The target is the Clp protease from Rhodobacterales.

Target sequence: MAERTNRRPRWTAALALATALACGAAPPASSEPDPSATRLYVTGLTLVFDTERDIDTDAAPAEIVTEDIAAFRALLQRHPDVREVQLNSGGGSIYASSEIAWIVSDYGLDTLVEGECVSACVDIFLAGARRQMTLGSKIGFHRRSWSPDSVEGYYEDLRDSRGWATPFVFGSWIYEDTQREIYEALNFMVERGVDPGFAIKTLRVDSGDEWYPSRFSLIAAGVLRDTPE

Starting minibinder sequence: MFDFDRDPREMEEEFREFMREFFDEHPEFFDEFVRAFGDRLNRNHSRFLPEELMRDMMDFMDDLLRRNFGISFFDLF

Modelled complex:
Amino acid sequence: MAERTNRRPRWTAALALATALACGAAPPASSEPDPSATRLYVTGLTLVFDTERDIDTDAAPAEIVTEDIAAFRALLQRHPDVREVQLNSGGGSIYASSEIAWIVSDYGLDTLVEGECVSACVDIFLAGARRQMTLGSKIGFHRRSWSPDSVEGYYEDLRDSRGWATPFVFGSWIYEDTQREIYEALNFMVERGVDPGFAIKTLRVDSGDEWYPSRFSLIAAGVLRDTPE
Amino acid sequence: MFDFDRDPREMEEEFREFMREFFDEHPEFFDEFVRAFGDRLNRNHSRFLPEELMRDMMDFMDDLLRRNFGISFFDLF
């Protein structure tokens, strides 16, 4: 886990001065939460993040997405007594999950799985100070994958600016970039107190499959823990 | 200008920290950010921001700060 420092970049002071001089317009009158947005809500001291829950006909995706970052932050700001995040999710955006994990860590929240927590969801879970799961819940691991359509889109979007003259140049770049991503994923788990041998084992699982370790294995590996640190 | 002697990971973390603090203080601009970058971020396969994406996001922040606050993002660093 990256250690937070007390050192503040110079931009924090400069931005604070600039924002004091710039007055933003008031938001539109309709500031109440949309009742149809039920995947994120607070009950008691718990923020529930459940991407598997049904919503209206304009349904939010069943995945964690970038839009969830601001919604997650807004709920915590409105509910300063929240101490726990309850998760039920098959995953989603790696970027959004890493930003939400940072918020969980910054607020010092505990995490709880009630249902399932797979893939990118595990990143949020591991940010928890205390980490628990209810009876019958499961935490799942598998290799990440990149769909051919997403790979093609990424290549076409960036090929000119990155100098990827051929798909082979892009492929060479992916080879190194994947190694960097694996290193960071494993390092994050180890920094959060997960046994390195267990972390390595998560990479054995094919992306089309899921490994659900027993509760005993999760405790022994440090994925579940009753005390911070 | 960014300090080229710095670890690229530290530079990215500073930029992400800036964005976290900015959108915490000014949530009214987050929808504009999501419209510009949401799909690209959702498709991103890495915890790291690819260099081109991060550059585009910095340019976006620069434009947003100049339009609304009269300052350049790049003057903050």

All structures and binding outcomes described here come from computational prediction, and none has been measured.

The first mutant combines F18V and M57Y. Phe18, in the binder's first helix, rests against target Trp11 and Leu15, while Met57, in its third helix, grazes target Tyr95. The mutant is predicted to bind about as well as the parent sequence, which is retained. It cannot be placed reliably on the target, so the apparent tolerance is uncertain.

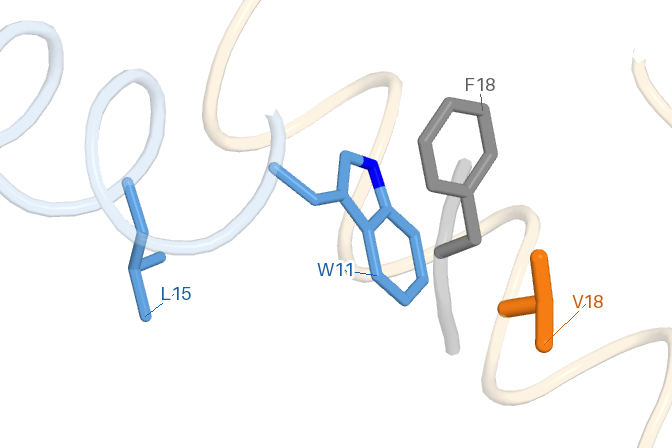
F18V beside target Trp11 and Leu15, with the old side chain in gray, the new one in orange and target residues in blue. Throughout, dashed lines are the polar contacts of just the one model drawn; a bond that most other predictions lack is treated as absent in the text.

R9Q and R16V both alter the first helix. Binder Arg9 forms a salt bridge with target Glu184, and Arg16 lies against target Tyr95, hydrogen-bonds to Ser98 and pairs with Glu99. This pair underperforms the parent sequence in the prediction and is dropped. Its pose is unresolved, but neither replacement can form a salt bridge, which may account for the decline.

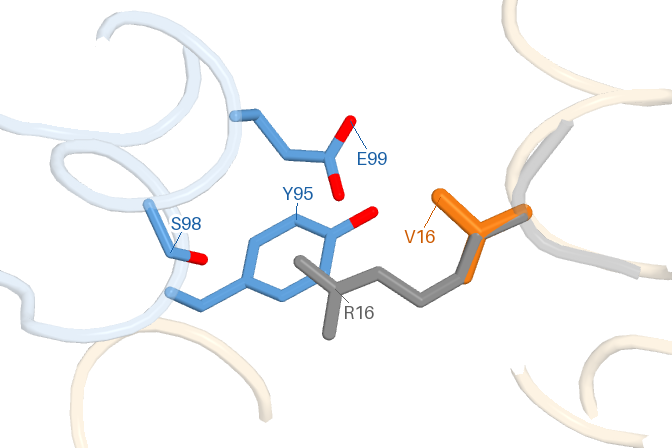
R16V, overlaid on the parent pose, near target Tyr95, Ser98 and Glu99.

R16E revisits the arginine paired with target Glu99, and is joined by F22K, which replaces a first-helix contact with target Leu15. If the binder takes on both, its engagement is expected to be impaired, so neither is kept. No dependable pose emerges. Glutamate would face a like charge and lysine would bring charge to a hydrophobic contact, so either could be responsible.

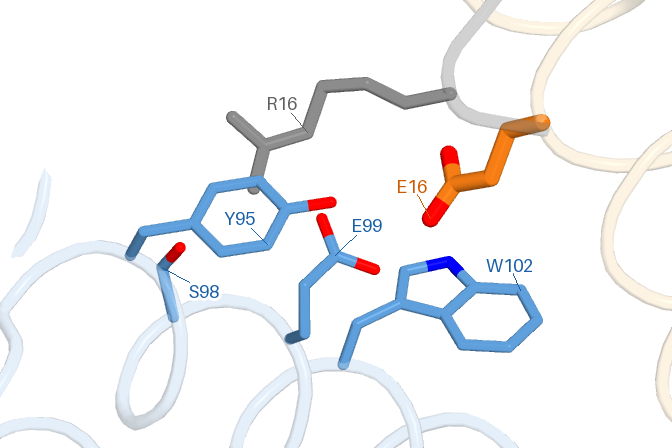
R16E, overlaid on the parent pose, near target Tyr95, Ser98, Glu99 and Trp102.

F18L changes the binder's contact with target Trp11 and Leu15, while H45A removes a loop histidine that leans on target Trp146 and hydrogen-bonds to Asp177. The calculations indicate that the pair disfavors complex formation, and it is discarded. The new contacts are uncertain. Since the earlier mutant with valine at position 18 held level, loss of the histidine is the likelier cause, though it is not tested alone.

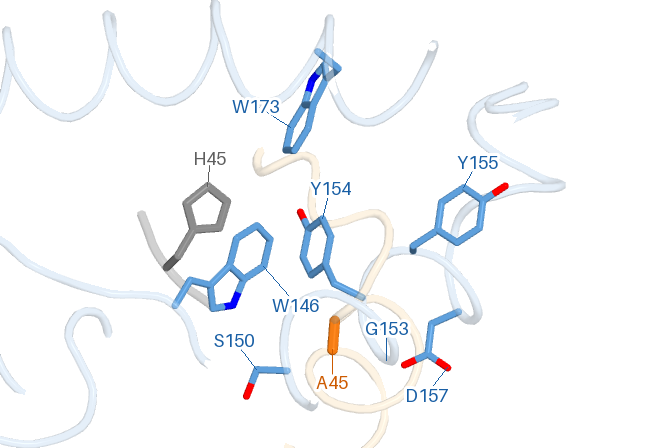
H45A, overlaid on the parent pose, with target residues including Trp146 and Tyr154.

P50W and E51R sit where that loop enters the third helix. Binder Pro50 contacts target Tyr154, and Glu51 brushes target Arg162. Predicted binding is essentially flat, and the parent sequence stands. Trp50 still meets Tyr154 and Arg51 only skims target Ser161, while binder Leu76 loses its contact with target Trp11. The larger ring appears to be accommodated without a net gain.

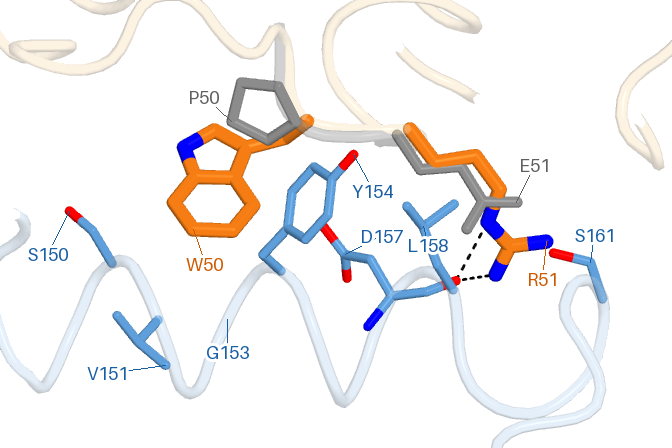
P50W and E51R near target Tyr154 and Ser161, with the parent binder overlaid on the new pose.

L49N replaces a loop leucine that lies against target Tyr95. The binder bearing it is predicted to bind less well than the parent sequence and is set aside. Although no reliable pose is available, this single mutation suggests that the tyrosine ring is better served by a hydrophobic neighbor than by a polar amide.

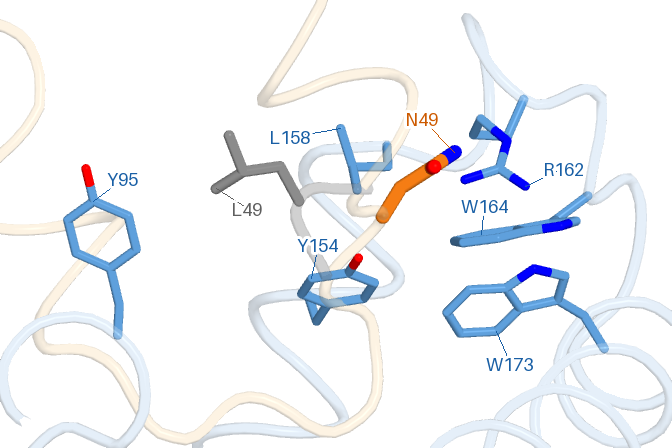
L49N, overlaid on the parent pose, among target residues including Tyr95, Tyr154 and Leu158.

F22E and F23I change adjacent phenylalanines in the binder's first helix, the former touching target Leu15 and the latter just reaching target Arg73. The computed standing is below that of the parent sequence, and both are dropped. The pose is undetermined. Both mutants with a charge at position 22 lose ground, consistent with a hydrophobic preference there, but each carries a second mutation.

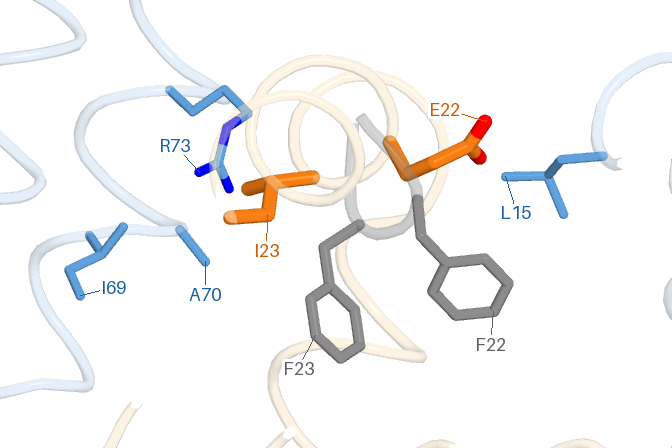
F22E and F23I, overlaid on the parent pose, near target Leu15, Ile69, Ala70 and Arg73.

R9H and S46N alter the first-helix salt bridge to target Glu184 and a loop hydrogen bond to target Glu181, respectively. With these mutations, engagement is expected to weaken, and the parent sequence is unchanged. The model gives no trustworthy placement. A shorter, mostly neutral histidine may not sustain the salt bridge, and asparagine may fit poorly where serine sat.

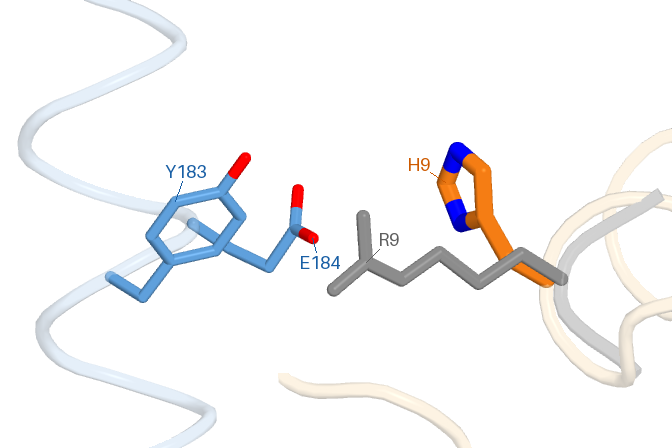
R9H, overlaid on the parent pose, near target Tyr183 and Glu184.

F69L shrinks a residue in the binder's third helix that rests on target Thr19 and Ala22. The calculations indicate that it favors complex formation, and this mutant becomes the parent sequence. Leu69 lightly touches target Leu15, Ala18, Thr19 and Ala22. Elsewhere, binder Glu14 gains contact with target Trp11, and binder Glu52 hydrogen-bonds to target Ser161. The smaller hydrophobic side chain may let the binder settle more comfortably against this helix.

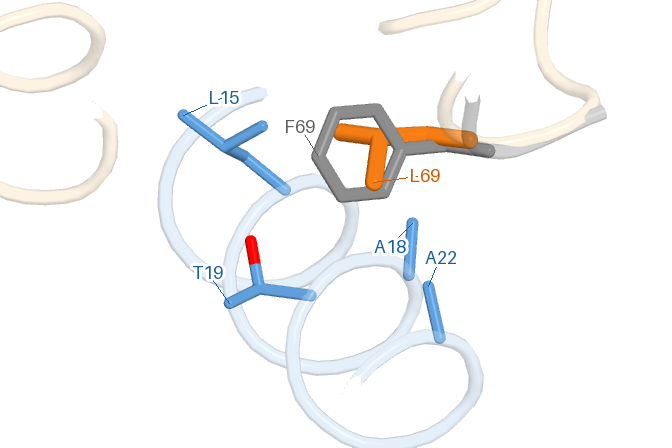
F69L beside target Leu15, Ala18, Thr19 and Ala22.

R47K alters a loop arginine that contacts target Ser98 and Phe188 in the current parent, and that paired with target Asp123 in the starting design. Predicted binding is sharply down, and the mutation is rejected. No convincing pose remains. Because lysine preserves the charge, arginine's reach or its flat guanidinium group probably matters.

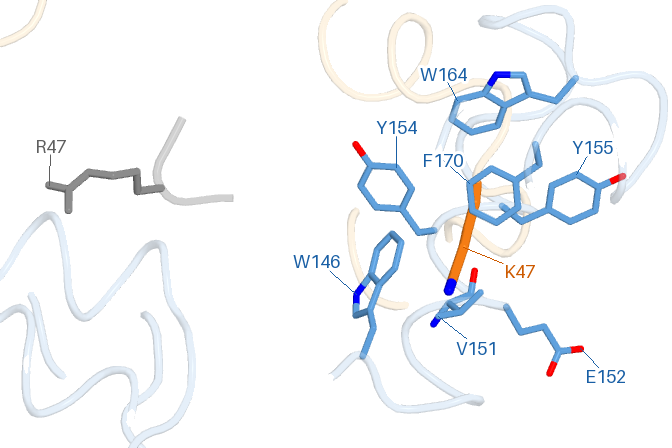
R47K, overlaid on the parent pose, with target residues including Trp146, Tyr154 and Tyr155.

L41S replaces a leucine in the binder's second helix that sits against target Tyr95. This mutant is predicted to bind far less well than the parent sequence and is not kept. Its contacts cannot be assigned, but a small polar serine would plausibly leave the aromatic ring uncovered, echoing L49N.

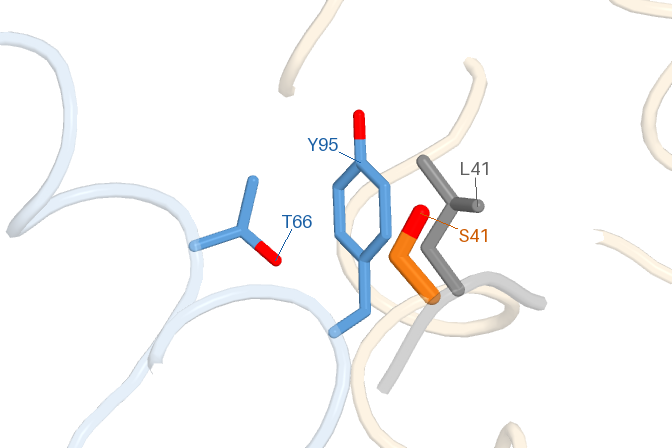
L41S near target Thr66 and Tyr95.

N42D and F48H are made together. Asn42, in the binder's second helix, contacts target Val65 and Ser93 and hydrogen-bonds to the side chain and backbone of Thr66, while loop residue Phe48 lies against target Glu184. The mutant outperforms the parent sequence by a wide predicted margin and replaces it. Asp42 keeps the asparagine's contacts and adds a hydrogen bond to Ser93, despite the nearby negative charge of target Glu67. His48 only grazes Glu184, and binder Glu14 and Phe18 lose contact with target Trp11 and Leu15, respectively. Carboxylate bonding to hydroxyls may help, as may a more polar ring beside Glu184, but the contributions cannot be separated.

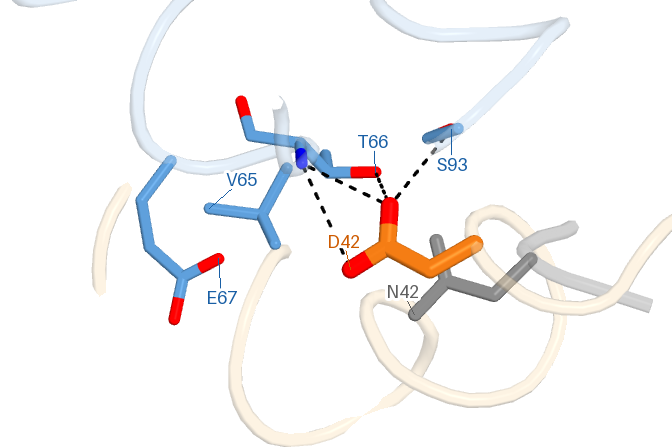
N42D beside target Val65, Thr66, Glu67 and Ser93.

E17A and D24R both lie in the binder's first helix. Glu17 brushes target Pro9 and Trp11, while Asp24 contacts target Arg73 and hydrogen-bonds to Gln77. Engagement is expected to be enhanced, and both mutations enter the parent sequence. Ala17 stays marginally in touch with Trp11, and Arg24 lies along Arg73 without the bond to Gln77. Binder Arg47 also loses contact with target Ser98. These contacts do not explain the gain.

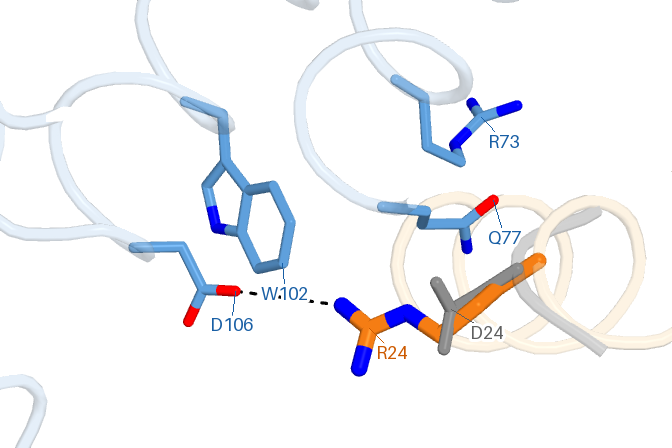
D24R near target Arg73, Gln77, Trp102 and Asp106.

R47G is paired with E52D. Binder Arg47 now contacts target Ile94 and Phe188 and forms a salt bridge with Asp123, close to Arg144. Glu52, in the third helix, touches target Leu158 and pairs with Arg162. The calculations indicate that the mutations disfavor complex formation, and they are dropped. Gly47 makes only glancing contacts, while Asp52 stays against Leu158 and Arg162 but trades its salt bridge for a hydrogen bond to Ser161. Either lost ion pair could contribute, though the contacts do not show why this mutant suffers less than R47K.

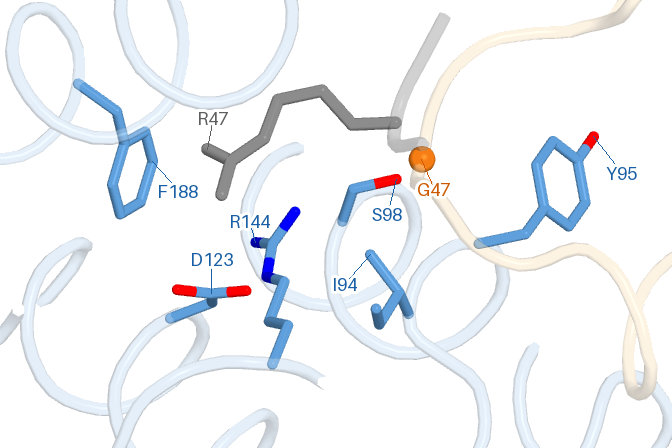
R47G among target Ile94, Tyr95, Ser98, Asp123, Arg144 and Phe188.

E14D and N68E affect the binder's first and third helices, where Glu14 skims target Pro9 and Trp11 and Asn68 skims target Ala22. Predicted binding is down, and the parent sequence is retained. Asp14 just reaches Trp11, and Glu68 has no stable target contact. Such marginal changes offer no clear explanation.

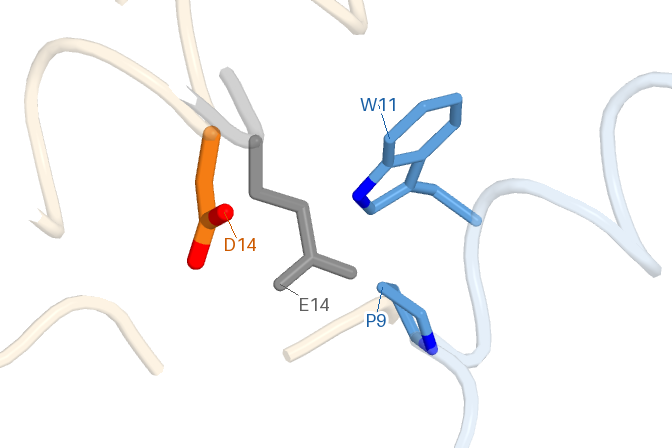
E14D near target Pro9 and Trp11.

The best design overall carries E17A, D24R, N42D, F48H and F69L. It has a confidently modelled interface and is predicted to bind far better than the starting design.

Final sequence: MFDFDRDPREMEEEFRAFMREFFREHPEFFDEFVRAFGDRLDRNHSRHLPEELMRDMMDFMDDLLRRNLGISFFDLF

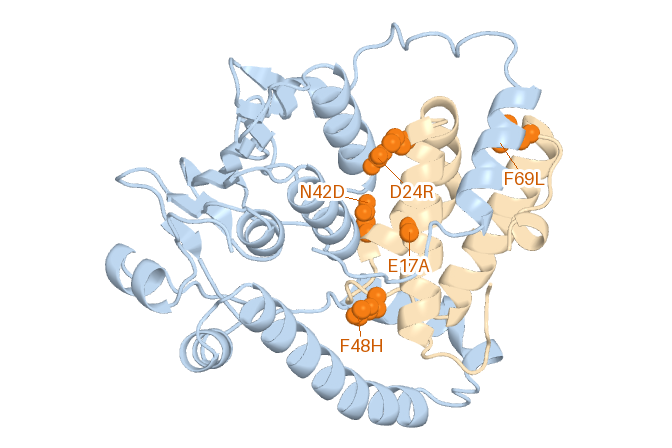
The final complex, with the target in pale blue, the binder in pale orange and side chains that differ from the start as orange spheres.

The predictions favor hydrophobic cover for target Tyr95 from binder Leu41 and Leu49, and arginine at binder position 47, between target Ile94, Phe188 and Asp123. Single mutations support all three, so polar substitutions at 41 or 49 and lysine at 47 are best avoided. The target helix from Trp11 to Ala22 is met by largely hydrophobic binder residues, including Phe18, Phe22, Ile71, Leu76 and Phe77, with leucine preferred to phenylalanine at 69.

Evidence for the polar contacts comes from paired mutations and is less direct. The predictions favor keeping binder Arg16 opposite target Glu99, His45 by Trp146 and Asp177, Ser46 by Glu181 and Glu52 by Arg162. They also favor binder Asp42, bonded to target Thr66 and Ser93, together with His48, and Ala17 together with Arg24. Charged residues at binder position 22 and replacement of Arg9 or Arg16 appear only in mutants predicted to bind less well.